Q: The target is a methylated-DNA--protein-cysteine methyltransferase from Bacillales, or possibly one domain of it: MNKTVYWTKLACDGREWLAAASPEGLCYVGASLDAFNEWKRKRLSGCEVLQDQEQMGPFTTELAEYFNGQRTTFSLPLDLRGTPFQQAVWRALCEIPYGQTRAYADIAREVGRPEAVRAAGAAIGANPIWIVVPCHRVIGKNGALTGYRGGLDLKRRLLQLEGAFVQH

The starting binder is a nanobody, numbered sequentially along its chain rather than by an antibody scheme: QVQLVEYGGGSVQAGGYLRLSCVASGSGPSSYSMGWYRQAPGKERELVASISSRGYTTYADSVKGRFTISRDNAKNTVYLQMNSLKPEDTAVYYCAADDGLTDEVDYWGQGTQVTVSS

Here is the predicted structure of the unmutated complex.
């Protein structure tokens, strides 16, 4: 039986976002249609993928509330699609409180792989659910911004929205 | 090279329990993250539970509170204790290992059938 995945675009904070959800929950948040199409070929094979703003309503509402400063935690169910290591990393990211940050080494240590900082960074970069799985809250040693698939300006904007202090 | 072999599958009635084991052999990194996936007929293969080399665990929401993953590094074995089994848990269960360097599982087991009758 094929599952239906719905997706929509959302205009928030001066930019366009893409969000997708399966019956299990939110599975994608990003900003590029090309990146979404590449990801869905890999992770949603065998699914029917349909654009539907109304079906995505619960998810887009919470995202809009986040961007307008009214939401600091999400209640959305998540459908995390990845390897055992990736899912461990993404779940650890979800434990970083709004307005706080962690170093890459902190995440590697938390998931029981303190030697695997580069692998943790790769998993963080592969996060398919931006904002809600808060990969933007992981920063370099000494507070430096490093790596973000949406660009460092976006990462800085999200941290500023949350009131997190970040050095340049 | 690592080989993964699953044991412990079978048929049980709803409400029952099973314990799966996955024995790793060959020369592979002891630092691999391990997981149990399942695939029911006509459905996608999904991660059910995972465990890092140092014991950090994750669970799919559908099995939280019912399934427990554990590992015994001295025996190179990963376990999945499945309690309060439901017919919807019926699937082939696969052991998986990855080192975290790519977005792909590095090694898969052959799978073991779990059947839960109502």
């Amino acid at each position: 039986m094929n599952k239906t995945v719905y997706w929509t675009k959302l205009a928030c904070d001066g930019r366009e976002w893409l969000a997708a959800a399966s019956p299990e929950g939110l599975c994608y948040v990003g900003a590029s249609l090309d990146a979404f199409n590449e990801w869905k070929r890999k992770r949603l094979s065998g699914c029917e993928v349909l654009q539907d703003q109304e079906q995505m309503g619960p998810f887009t509402t919470e995202l809009a509330e986040y961007f307008n400063g009214q939401r600091t935690t999400f209640s959305l169910p998540l459908d995390l699609r990845g390897t055992p290591f990736q899912q461990a990393v993404w779940r650890a990211l979800c434990e970083i409180p709004y307005g706080q940050t962690r170093a890459y080494a902190d995440i590697a240590r938390e998931v029981g792989r303190p030697e695997a900082v580069r692998a943790a960074g790769a998993a963080i970069g592969a996060n398919p659910i931006w904002i809600v799985v808060p990969c933007h809250r992981v920063i370099g040693k000494n507070g430096a911004l490093t790596g973000y698939r949406g660009g460092l300006d976006l990462k800085r904007r999200l941290l500023q929205l949350e009131g997190a202090f970040v050095q340049h | 090279q690592v080989q993964l072999v699953e044991y412990g599958g079978g048929s049980v009635q709803a409400g029952g329990y099973l314990r799966l084991s996955c024995v790793a052999s060959g020369s592979g990194p002891s630092s691999y993250s391990m997981g149990w996936y399942r695939q029911a007929p006509g459905k996608e293969r999904e991660l059910v539970a995972s465990i890092s080399s140092r014991g950090y665990t994750t669970y799919a929401d559908s099995v939280k509170g019912r399934f427990t993953i554990s590992r015994d590094n001295a025996k190179n074995t990963v376990y999945l204790q499945m309690n309060s089994l439901k017919p919807e848990d019926t699937a082939v269960y696969y052991c998986a290992a990855d080192d975290g360097l790519t977005d792909e599982v590095d090694y898969w087991g052959q799978g073991t059938q779990v059947t839960v009758s109502s």

Where do they meet?

A: The structures and binding outcomes here all come from computer models, not measurements. The site centers on the target's helical P84, F85, Q87, A88 and R91, with the stretch from E110 to R113 alongside. The nanobody's S33, Y37 and L47 lie against P84, F85 or Q87, and its CDR2 loop reaches V111 and G112. Its E44 forms a salt bridge with target R81, while D103 and E104 in CDR3 pair with target K42.

Q: Each mutant is compared with the incumbent, the best design so far. What happens with Y to Q at position 56, where the CDR2 tyrosine rests on target A88, E110 and V111?

A: Predicted binding is greatly reduced, and the model finds no reliable docking position. Glutamine probably cannot replace the broad, flat surface that the ring offers those residues.

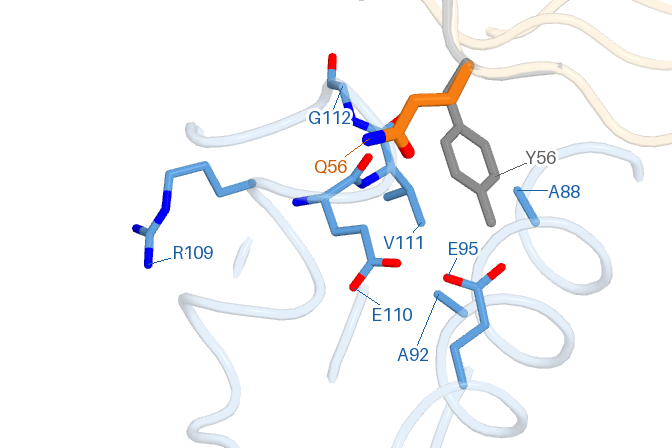
Y to Q at position 56, overlaid on the earlier pose near target A88, E110 and V111, with the old side chain gray, the new one orange and target residues blue. In every panel, a dashed line is a polar contact in that particular model; some don't hold up in repeat predictions, and the text doesn't count them.

Q: What about S to F at position 31, S to V at 33 and R to S at 54? In CDR1, S31 grazes target R113 and S33 lies on F85; in CDR2, R54 leans on G112 and P114.

A: Predicted binding is improved, and this mutant becomes the incumbent. V33 covers both P84 and F85, S54 hydrogen-bonds to the G112 backbone, and F31 only brushes R113 and E115. The nanobody's D98 gains contact with P84, while S50 slips off P84 and Y56 off A88. The nonpolar cover and the hydrogen bond may both help, but their effects cannot be separated.

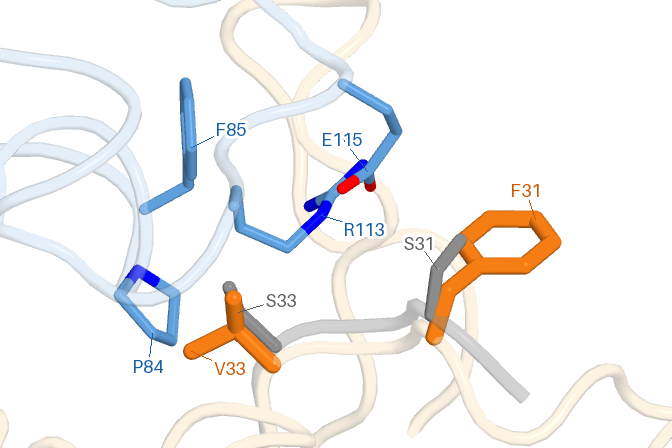
S to V at position 33 and S to F at 31, with target P84, F85, R113 and E115.

Q: And V to Y at position 33, where valine now sits on target P84 and F85?

A: This is predicted to weaken binding sharply, with no dependable pose. The larger ring may be hard to accommodate in this version of the loop, though there are no contacts to confirm that.

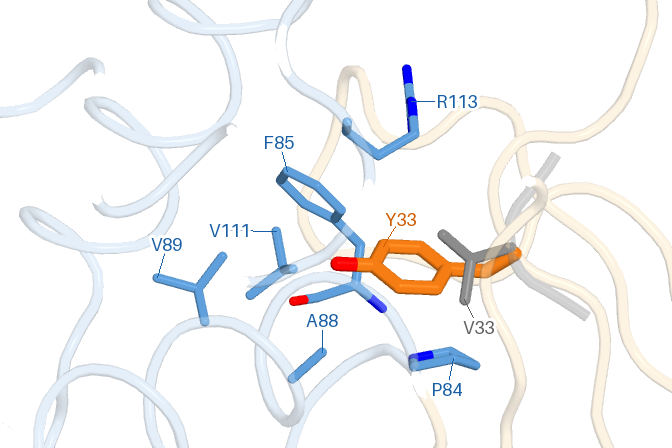
V to Y at position 33, overlaid on the earlier pose near target P84, F85, A88 and V111.

Q: G100 in CDR3 lightly touches target F85 and A119. What does G to V at position 100 do?

A: Predicted binding is reduced by a wide margin, and the placement becomes uncertain. A branched side chain might restrict the loop or crowd the interface in this setting. The incumbent stays.

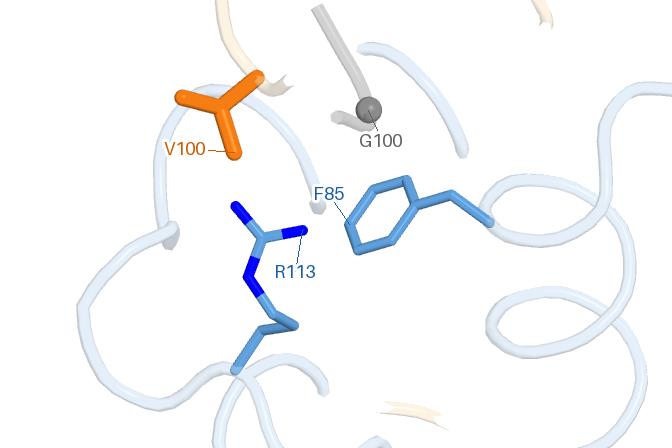
G to V at position 100, overlaid on the earlier pose beside target F85 and R113.

Q: Suppose F to D at position 31 accompanies V to Y at 33. F31 skims target R113 and E115, and V33 covers P84 and F85.

A: The pair is predicted to strengthen binding and gives a new incumbent. Y33 spans P84, F85, A88 and R113 and hydrogen-bonds to the V111 backbone, while D31 just grazes R113. The nanobody's S54 no longer nestles against G112, and D99 loses its backbone hydrogen bond to R113.

The same tyrosine fares badly alongside F31, so its effect depends on position 31. A small acidic neighbor may suit the positive R113 or leave the loop more room, but the light contact does not settle why.

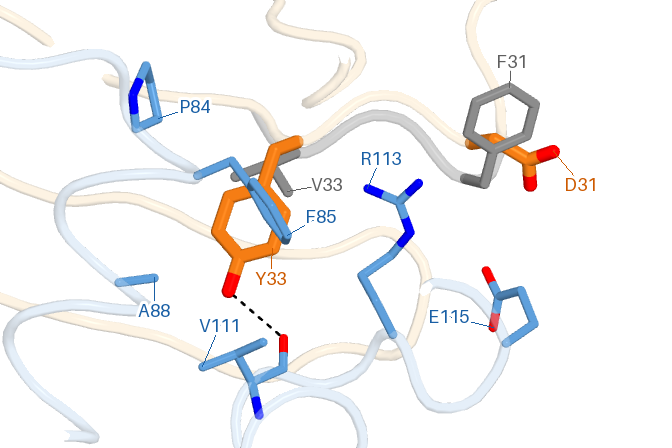
V to Y at position 33 and F to D at 31, with target P84, F85, A88, V111 and R113.

Q: How do S to T at position 52 and Y to H at 56 fare? These CDR2 residues lie against target G112 and against E110 and V111, respectively.

A: Predicted binding is heavily reduced, and no convincing pose emerges. Threonine's added methyl could crowd G112, and histidine offers a smaller, more polar ring. Either could be responsible.

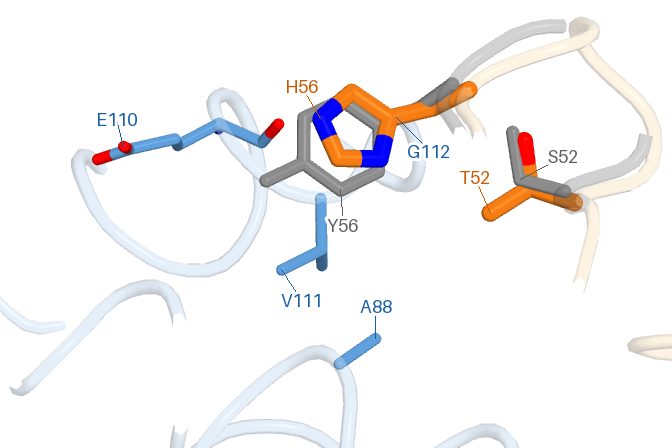
Y to H at position 56 and S to T at 52, with target E110, V111 and G112.

Q: Consider T to S at position 58, Y to L at 59 and E to Q at 104. T58 rests on target A88 and R91, Y59 brushes R91, and E104 forms a salt bridge with K42.

A: Together they are predicted to weaken binding. S58 only grazes R91, L59 has no lasting contact, and Q104 merely skims K42 and T83, although Y56 gains contact with G112. Losing a methyl group at one edge and a charge pair at the other plausibly explains the decline.

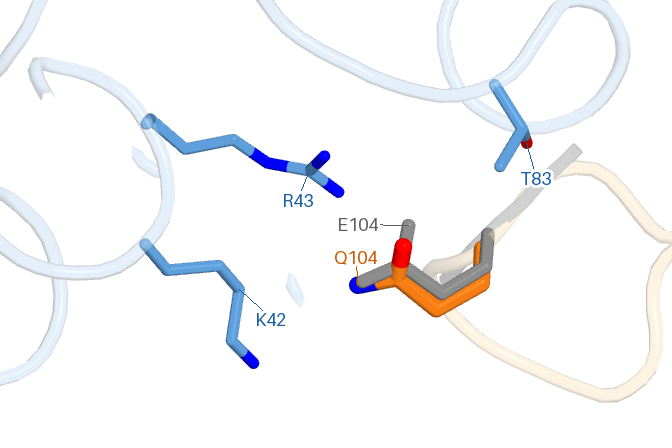
E to Q at position 104, with target K42, R43 and T83.

Q: What of D to L at position 31, S to T at 52 and V to Q at 105? D31 grazes target R113, S52 lies against G112, and V105 in CDR3 lightly touches T83 and P84.

A: Predicted binding is much reduced, with no trustworthy pose. Both mutants carrying T52 behave this way, which suggests tight space beside G112, but that substitution never appears alone.

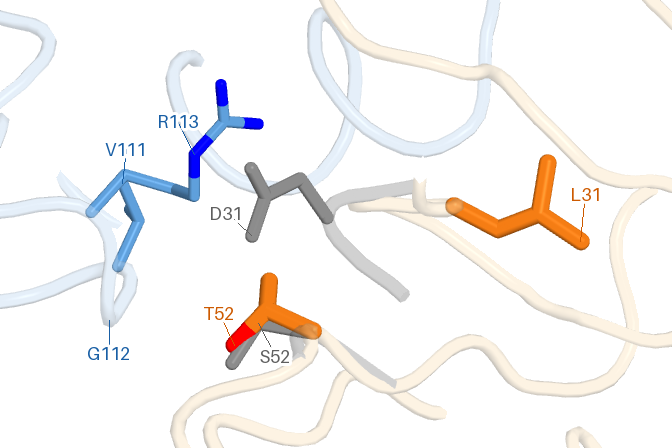
S to T at position 52 and D to L at 31, overlaid on the earlier pose near target V111, G112 and R113.

Q: And G to A at position 100 with D to E at 103? G100 brushes target F85 and A119, while D103 pairs with K42 and hydrogen-bonds through its backbone to R43.

A: Predicted binding is essentially unchanged, so the incumbent stays. A100 settles against F85, and E103 keeps both interactions. Position 103 appears to tolerate extra length when the charge is preserved.

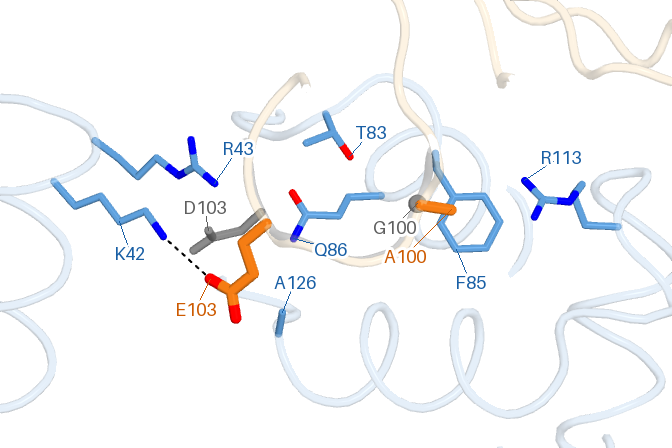
D to E at position 103 and G to A at 100, with target K42, R43 and F85.

Q: Take D to N at position 31, Y to F at 33 and S to F at 50. D31 skims target R113 and S50 in CDR2 skims P84; Y33 covers P84, F85, A88 and R113 and bonds to the V111 backbone.

A: Predicted binding is reduced. N31 still grazes R113 and F50 presses on P84, but F33 loses R113 and the hydrogen bond. The nanobody's S54 and D99 recover their earlier contacts, while Y37 loses its hydrogen bond to target G82 and D98 its packing on T83. The missing hydroxyl may matter, as may bulk at position 50 displacing its neighbors.

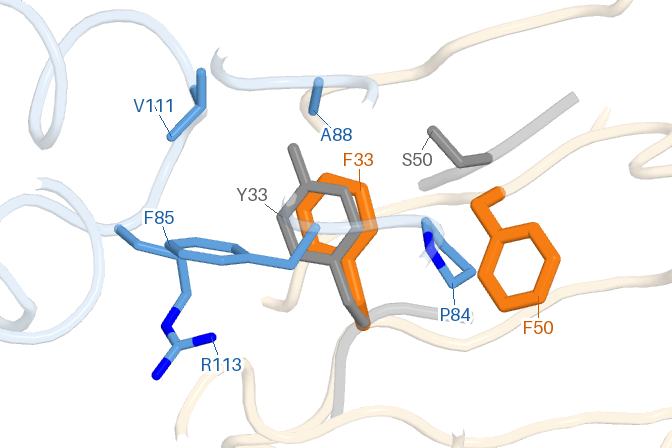
Y to F at position 33 and S to F at 50, with target P84, F85, A88 and V111.

Q: What does G to V at position 100 do in the present incumbent, where glycine still only grazes target F85 and A119?

A: Here it is predicted to strengthen binding, and the mutant becomes the incumbent. V100 lies against F85 and R113, both also touched by Y33. The earlier valine mutant has F31 and V33, so D31 and Y33 probably arrange the interface in a way that lets valine add useful nonpolar contact.

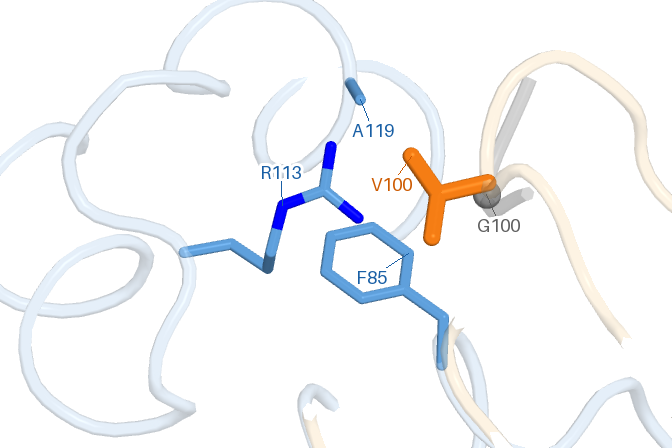
G to V at position 100, with target F85, R113 and A119.

Q: S54 hydrogen-bonds to the backbone of target G112. What follows from S to D at position 54?

A: Predicted binding is strongly reduced. D54 only brushes G112 and P114, and the nanobody's T58 loses R91 while V100 loses R113. If serine donates to a backbone carbonyl, charged aspartate cannot do the same, and the mismatch may shift the wider interface.

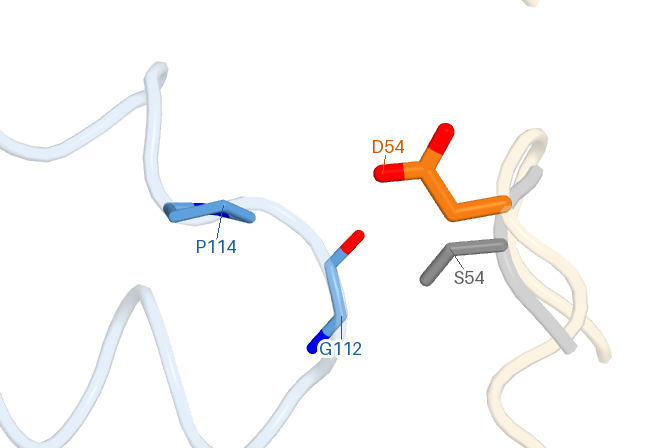
S to D at position 54, with target G112 and P114.

Q: How about Y to F at position 33 with D to Y at 99? Y33 has its broad contact and its bond to target V111, whereas D99 in CDR3 has no persistent contact.

A: A large reduction in binding is predicted. F33 keeps the ring contacts but not the hydrogen bond, and Y99 finds no steady partner. The nanobody's V105 loses contact with T83, and its K64 approaches the likewise positive target R91. The hydroxyl again looks valuable, though Y99 could also disturb its loop.

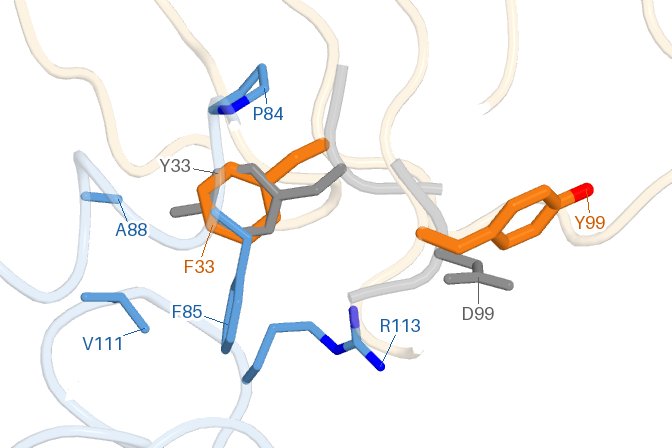
Y to F at position 33 and D to Y at 99, with target P84, F85, V111 and R113.

Q: And V to Q at position 100, where valine rests on target F85 and R113?

A: This is predicted to weaken binding considerably. Q100 touches T146 instead, and the nanobody's V105 leaves T83. A longer, polar side chain seems poorly suited to the spot beside F85.

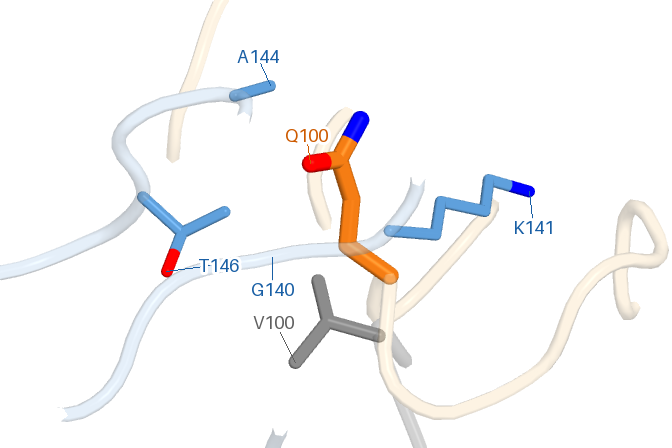
V to Q at position 100, with the old binder overlaid on the new pose near target K141, A144 and T146.

Q: What about G to S at position 28, Y to V at 33 and V to G at 100? G28 in CDR1 has no steady contact, Y33 reaches from target P84 to V111 and R113, and V100 lies on F85 and R113.

A: Predicted binding is greatly reduced. S28 stays unengaged, V33 covers just P84 and F85, and G100 only skims its surroundings. The nanobody's V105 loses T83, while S54, Y56 and D99 regain earlier contacts. Those gains apparently cannot make up for thinner cover around F85 and R113.

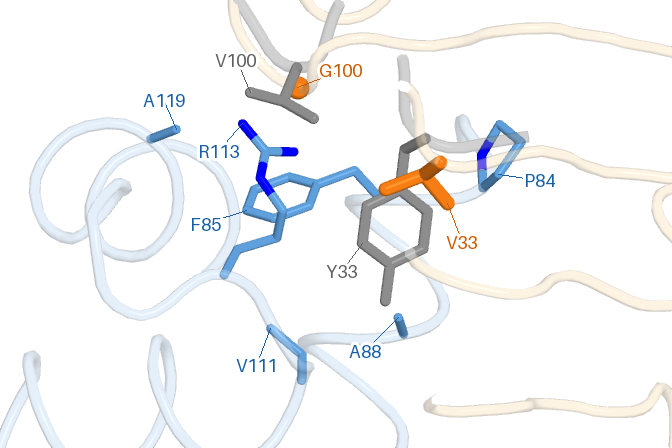
Y to V at position 33 and V to G at 100, with target P84, F85, V111 and R113.

Q: What happens with D to L at position 103 and E to W at 104? Both acids pair with target K42, and D103's backbone also bonds to R43.

A: The pair is predicted to weaken binding severely. The salt bridges and the R43 bond disappear, L103 barely reaches T83 and Q86, and W104 grazes T83. The nanobody's D98 also stops packing on T83. Nonpolar bulk seems a poor replacement for negative charge at this basic patch.

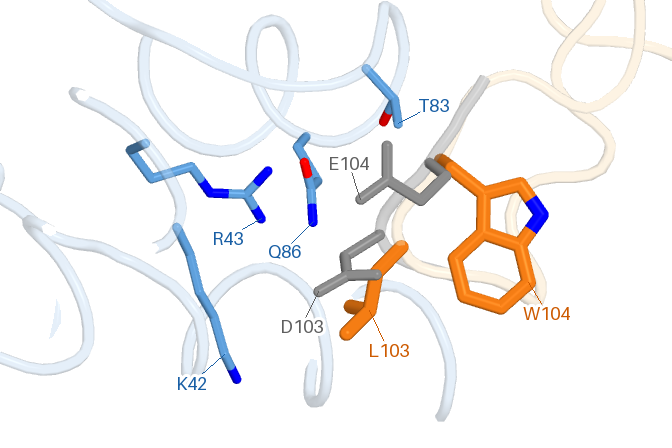
D to L at position 103 and E to W at 104, with target K42, R43, T83 and Q86.

Q: Which design is best overall?

A: The incumbent carrying S to D at position 31, S to Y at 33, R to S at 54 and G to V at 100. Its predicted binding is greatly improved over the start, and its interface is modeled with confidence: QVQLVEYGGGSVQAGGYLRLSCVASGSGPSDYYMGWYRQAPGKERELVASISSSGYTTYADSVKGRFTISRDNAKNTVYLQMNSLKPEDTAVYYCAADDVLTDEVDYWGQGTQVTVSS

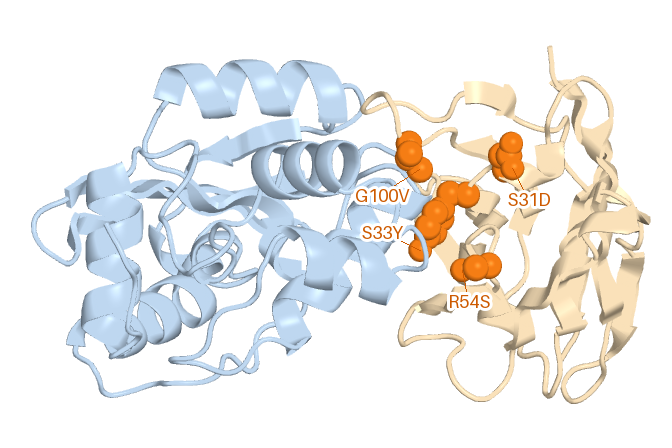
The whole final complex, with the target pale blue, the binder pale orange and side chains that differ from the start as orange spheres.

Q: What does this target want from a binder?

A: The predictions favor close cover of target P84, F85 and R113. Tyrosine at binder position 33 supplies a ring and a hydrogen bond to V111, and compact, nonpolar valine at 100 adds to it. Both depend on context, working with aspartate at 31 but not in the designs with phenylalanine there.

In CDR2, they favor small serines at 52 and 54 beside G112, tyrosine at 56 over E110 and V111, and threonine at 58 against A88 and R91. Acids at 103 and 104 suit K42. The nanobody's Y37, E44, L47 and D98 also support the modeled interface, though they are never varied.

The predictions argue against glutamine at 56 or 100 and aspartate at 54. Less certainly, since these come in combinations, they disfavor removing the hydroxyl at 33, enlarging 50 or 52, and stripping the negative charge that faces K42.